Designing a minibinder for an Activator of Hsp90 ATPase-like protein

The target is the Activator of Hsp90 ATPase-like protein from the Bacteroidota/Chlorobiota group.

Target sequence: MEECFELSESGDIVRIEPLEYLRYDSNLDWDKNWIKTKVFIKGGAFSGEYIADFMSVDFLRFRNEFNALYDNLSGSAYFYDLEGYLEMKIKGDGFGHFNVDVKACDAPGVNASYLTFWMTFDQTYIKQMVRGLDAIIKEFPVVGNLK

Starting binder sequence: KIVTESEEGFTVEVEEEDDKVYRTIYDEDGNELERLVLSERAKERFRNNRLMVLVEFDGKLYRLAVQDGEARVERIR

This is the structural model for those sequences.
């Protein structure tokens, strides 16, 4: 629960729940950071739950951009992953309102099918979302020397 | 083994060896920047000529697509 990011608005949902490191014992430092993650998406009448292979760096990058978005109320934050399971583009209007473009894919690849939709939220929800991201990063920190 | 070079000069290599598919990024000078093993599901996409993955280089985001034995790299952010 605490290691979960959730955006919920008007019945639409994006939930990201990291479960475990997949290859913590790998010889390659990048590969130590793969995280089995459950994704739940609901956009209108369409919903799905699927397992994605995310990386700890994806969460850290997003958290830093998301936190800066809160500080400025403008700009953008972008969640994405290497294999293409989820994209979220968040843009602030400078007045405390935020738009989110979501693109979800349970089986990425050439000619894959996508669920796309948009959501909104206001600044009153940011703190709890940042707490969720902070909890994810605490449980699943970036490991090894990524250089 | 599939190798492609971006217009920005970096190189992406995707190679199957010993039942694993590696993705490696090299800079303009040929130095290895990043090497990892793709997931089992991505390996199947590579074997079926349907691999699509993202690559970050110098603060920019690109999509690598491998289809019909050919690779393309397209900047998307």

Every structure and every verdict on binding here comes from computation rather than experiment.

Round 1 makes the changes L36S/R41I in the starting binder, and predicted affinity decreases sharply. Originally, the binder's strand residue L36 lies against target L82, while its helix residue R41 forms a salt bridge with target D53 and hydrogen bonds to target Y85 and the I51 backbone. The variant cannot be placed reliably on the target. Serine offers less nonpolar surface and isoleucine cannot make arginine's polar bonds, so either loss could be responsible. The starting design remains the baseline.

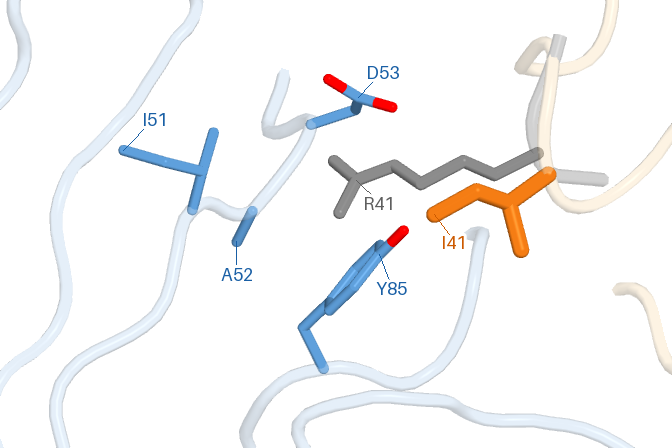
R41I overlaid on the baseline pose near target I51, D53 and Y85, with the old side chain gray, the new one orange and target residues blue. Each close-up shows one of several predicted models, with close polar atoms joined by dashes; only those that persist from model to model count as bonds in the text.

In round 2, R23V/S39W/L54I is predicted to destabilize the complex severely, leaving no dependable binding arrangement. Binder R23 only grazes target L82, but loop residue S39 hydrogen bonds to target D53 and E83, and binder L54 rests on target Y80 and L82. Tryptophan may be too bulky for serine's polar site, though the other changes could contribute.

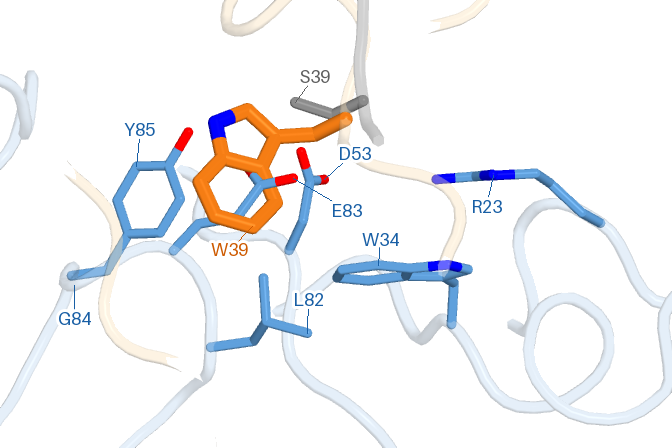
S39W superimposed on the baseline pose among target W34, D53, E83 and Y85.

Round 3 tries R35I/V37Y/L51F, with a large decrease in predicted affinity. Binder R35 and L51 make only glancing contacts, whereas V37 sits against target D31 and hydrogen bonds through its backbone to target R23 and D31. The variant's placement is uncertain, but a tyrosine ring could plausibly crowd that close approach.

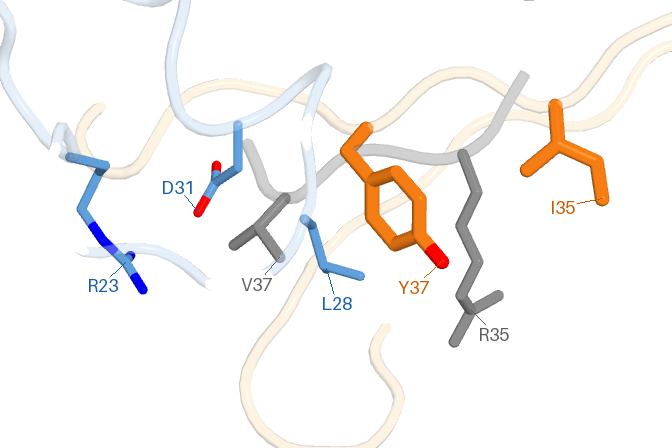
V37Y and R35I with target R23, L28 and D31.

R41V/R63M, in round 4, is predicted to destabilize the complex greatly, and no reliable pose emerges. Methionine removes a positive charge from a binder strand near target K103, which might ease repulsion. Valine, however, cannot reproduce the bonds from R41 to target I51, D53 and Y85, and that loss may outweigh any relief.

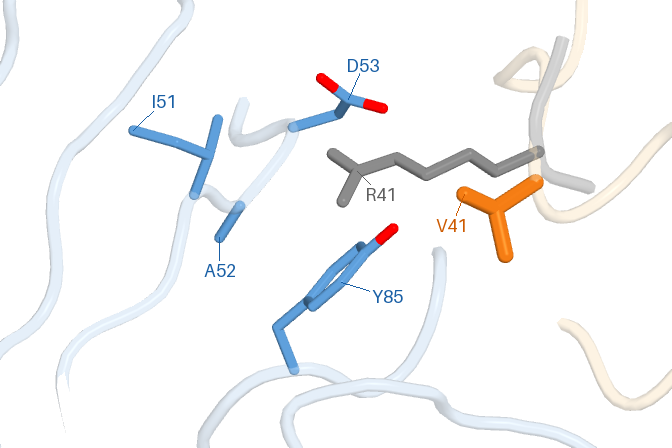
R41V on the baseline pose beside target I51, D53 and Y85.

Round 5 makes the single change V53L, and predicted affinity decreases steeply. Binder V53 sits on a strand against target L82 and E83, next to the backbone hydrogen bond between binder L54 and target L82. With leucine, the binder has no convincing placement. The contacts do not explain why so modest a change costs so much in this sequence.

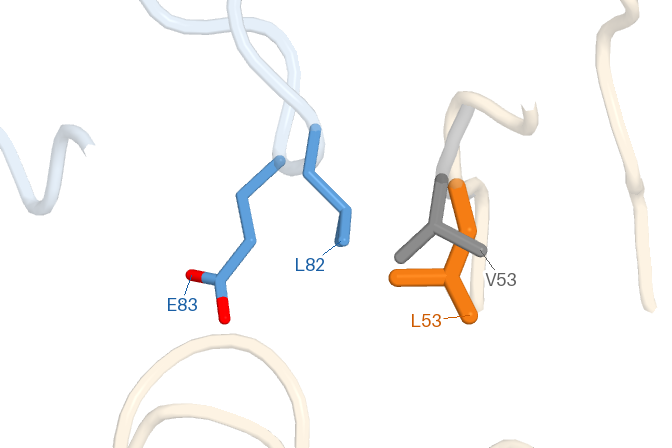
V53L overlaid on the baseline pose at target L82 and E83.

With S39L/R41F/R45K in round 6, predicted affinity decreases, and the binder docks differently. Its L39 now meets target W30 and its F41 meets target W34 and L82, replacing the polar bonds around target D53. Binder K45 keeps arginine's salt bridge to target E83 but loses the hydrogen bonds to target Y85 and P108. These directional bonds may together help set the original orientation.

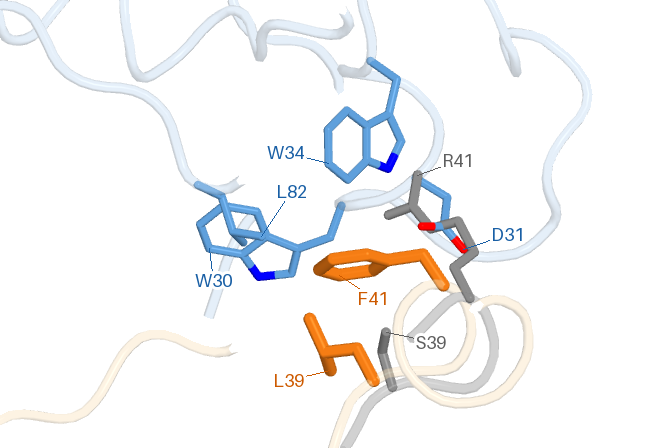
R41F and S39L near target W30, W34 and L82, with the old binder laid onto the new pose.

Round 7 combines V53I/R63L and is predicted to destabilize the complex markedly. Isoleucine adds bulk against target L82 and E83, while leucine removes the charge near target K103. Without a trustworthy pose, the old contacts do not reveal which change matters.

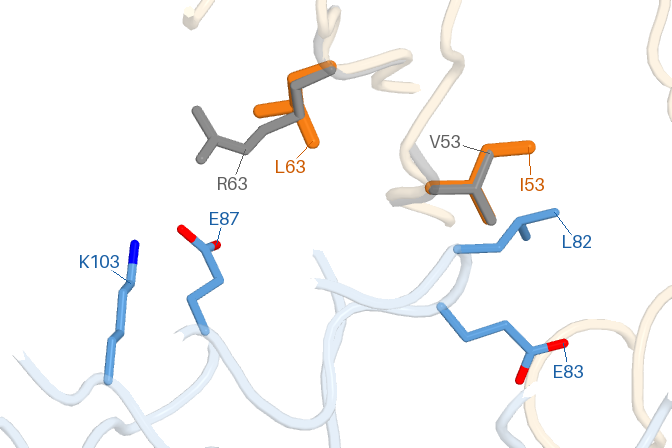
V53I and R63L on the baseline pose with target L82, E83, E87 and K103.

Round 8 introduces R23M/S39E/Q67L, and predicted affinity decreases drastically, with no clear docking arrangement. Glutamate would put a negative charge where S39 bonds to the acidic target residues D53 and E83, so repulsion is a reasonable inference. Binder R23, near target L82, and Q67, against target V110, also change and may share the blame.

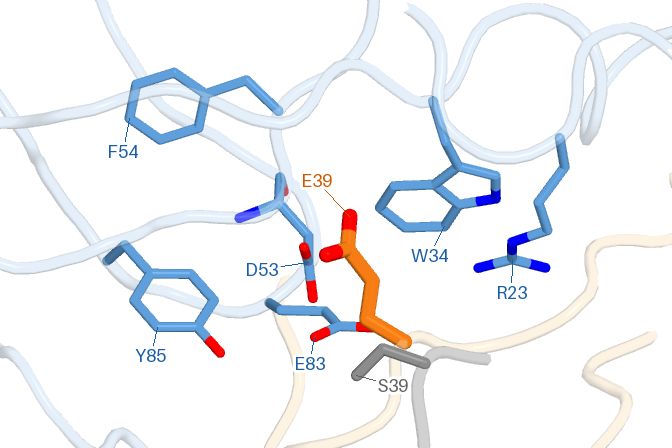
S39E superimposed on the baseline pose near target D53, E83 and Y85.

In round 9, E34M alone is predicted to stabilize the complex. This binder strand position lies against target W30 before and after, and methionine's flexible, nonpolar side chain probably suits the indole ring better than a carboxylate does. Nearby, binder K20 gains a hydrogen bond to the target D25 backbone, binder R23 settles against target L82, and binder R35 against target L28. The backbone bond from binder V37 to target R23 is lost. The E34M design becomes the baseline.

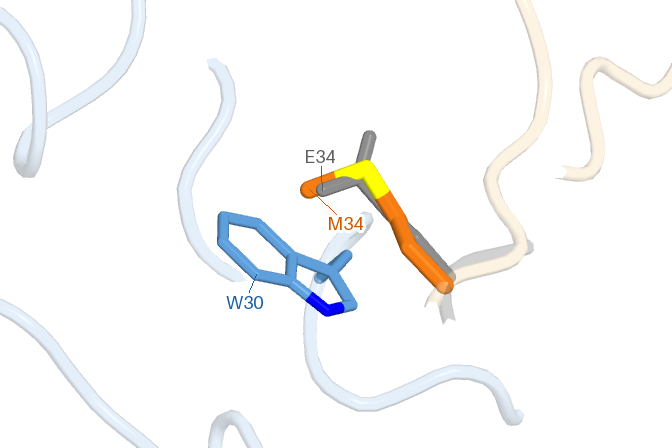
E34M beside target W30.

Round 10 adds R45Q/R77Y, leaving predicted affinity essentially unchanged. On the binder helix, Q45 gives up the salt bridge to target E83 and only skims the target's A107 to G109 loop. At the binder's end, Y77 still rests on target Y78 but loses a salt bridge to target E65. Binder S39 also lets go of target Y24 and D53. These interactions seem dispensable, unless the changes offset each other, and neither change is kept.

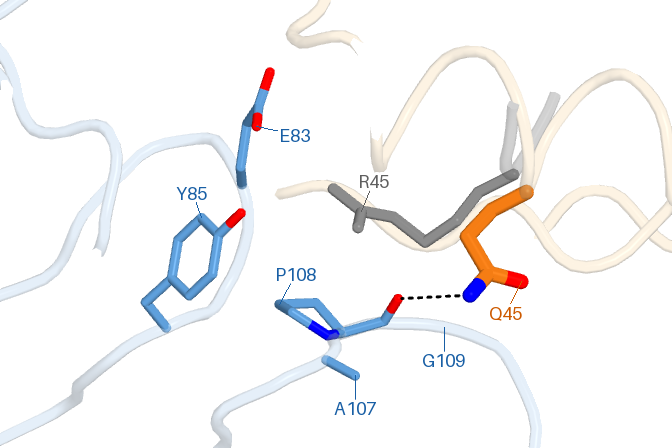
R45Q with target E83, Y85, A107, P108 and G109.

A42R/R63L, in round 11, is predicted to destabilize the complex severely, and the binder's position becomes uncertain. Its small helix residue A42 fits against target E83, where arginine may lack room despite its complementary charge. In this baseline, binder R63 also forms a salt bridge with target E87, which leucine cannot retain.

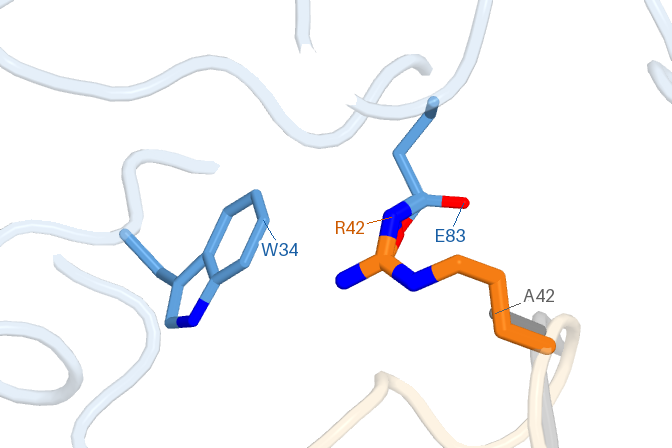
A42R near target W34 and E83.

Round 12 tests V37Y/S39Y, and predicted affinity decreases greatly. In the baseline, the backbone of binder V37 bonds to target D31 and W34, and binder S39 bonds to target Y24, D53 and E83. The variant yields no credible pose. Aromatic rings here may hold the binder too far away for these short-range bonds to form.

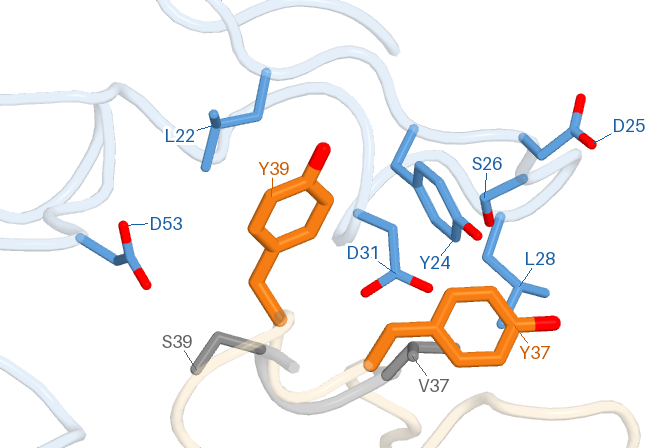
V37Y and S39Y among target Y24, L28, D31 and D53.

After Y22R/V53I in round 13, predicted affinity stays about level. Binder Y22 leans from its strand onto target L28, whereas R22 finds no lasting partner. Binder I53 keeps contact with target L82 but not E83, and other contacts are both gained and lost. Isoleucine is thus tolerated in this setting, which suggests that the round 7 result depends on R63L or on the surrounding sequence. The baseline still carries only E34M.

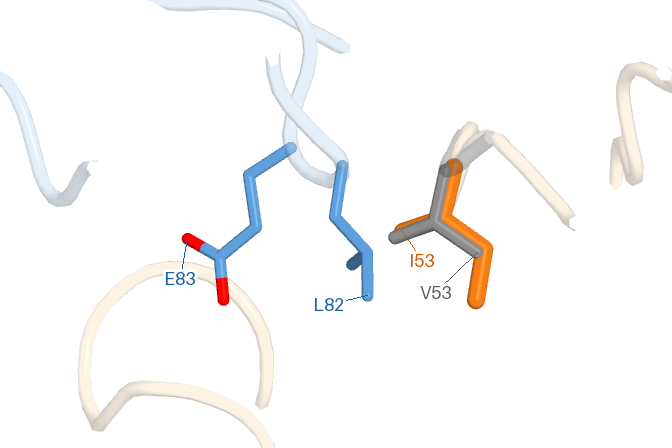
V53I beside target L82 and E83.

Round 14 brings V37S/R45L, and predicted affinity increases. Binder S37 trades valine's packing for side-chain hydrogen bonds to target R23 and D31, while its backbone bonds to both and to target W34. A small hydroxyl group seems well matched to this charged patch. Binder L45 abandons the salt bridge to target E83 and lies against target G109, and binder R41 gains hydrogen bonds to the backbone of target A107 and P108. Some bonds from binder K20 and S39 disappear. Neither change can be credited alone, and both enter the baseline.

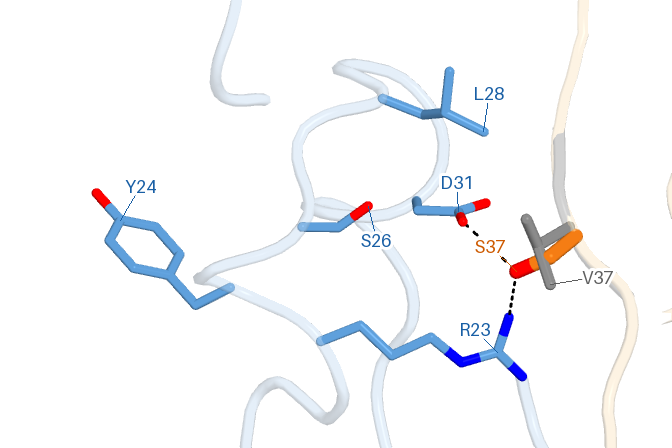
V37S among target R23, Y24, L28 and D31.

In round 15, M34F/R41I/L54M is predicted to destabilize the complex. Binder F34 still meets target W30, but I41 loses the bonds to target A107 and P108 and merely brushes target Y85. Binder M54 keeps its packing and backbone bond with target L82 while losing target Y80. Either set of lost contacts could explain the decline, and the baseline stands.

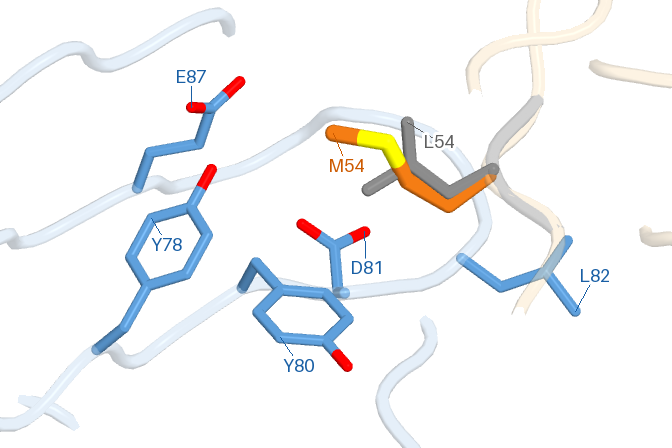
L54M with target Y78, Y80, L82 and E87.

Round 16 applies R23L/L33Q/V53L, which is predicted to stabilize the complex. Binder L23 now nestles against target L82, which arginine had scarcely reached, plausibly extending the hydrophobic contact. Binder Q33 lightly touches target W30 and K147, where leucine had no steady partner. Binder L53 meets target L82 and E83 as valine did, and neighboring L54 shifts its packing from target L82 to E87. V53L was very costly alone in round 5, so its effect appears to depend on the rest of the binder. The gain cannot be assigned to one change, and all three are kept.

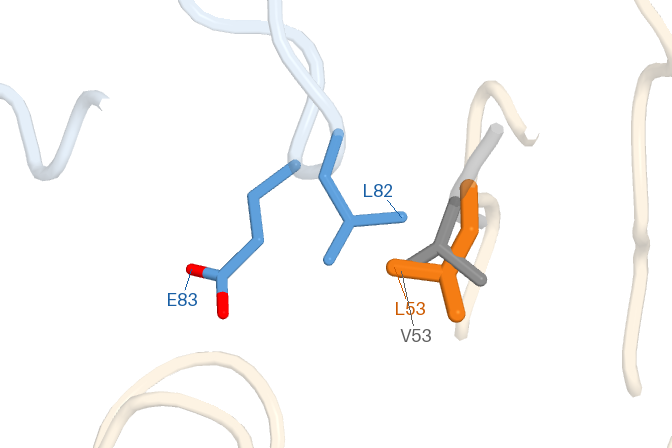
V53L next to target L82 and E83.

The best design overall carries R23L/L33Q/M34/S37/L45/L53 side chains from rounds 9, 14 and 16, or R23L/L33Q/E34M/V37S/R45L/V53L relative to the start. Its interface is modelled with confidence, and its predicted affinity is far higher than the starting binder's.

Final binder sequence: KIVTESEEGFTVEVEEEDDKVYLTIYDEDGNEQMRLSLSERAKELFRNNRLMLLVEFDGKLYRLAVQDGEARVERIR

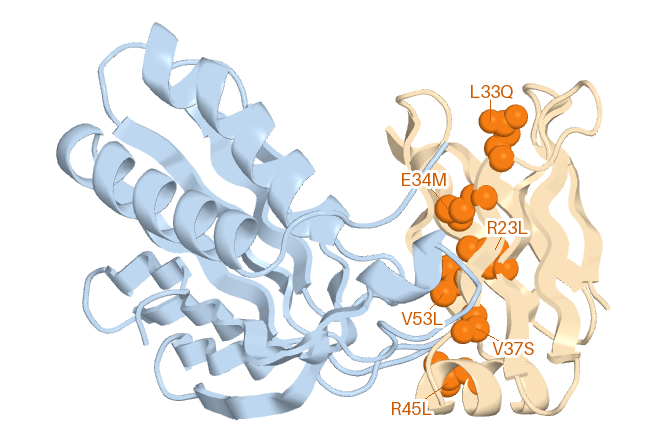
The whole final complex, with the target pale blue, the binder pale orange and side chains that differ from the start as orange spheres.

Against this target, the predictions favor nonpolar packing flanked by small hydrogen-bonding residues. Binder leucines 23, 36 and 53 gather on target L82, binder L54 bonds to that residue's backbone, and binder L54 and L61 cover target Y80. Methionine at binder position 34, against target W30, is the only gain isolated by a single change. Serine is favored at position 37, facing target R23 and D31, and at 39, facing target E83. By the target's A107 to G109 loop, binder position 45 can do without its charge, while arginine is best retained at 41. The predictions disfavor tyrosine at 37, bulky or acidic residues at 39, arginine at 42, and hydrophobic replacements for R41 or R63, although each was tried only alongside other changes.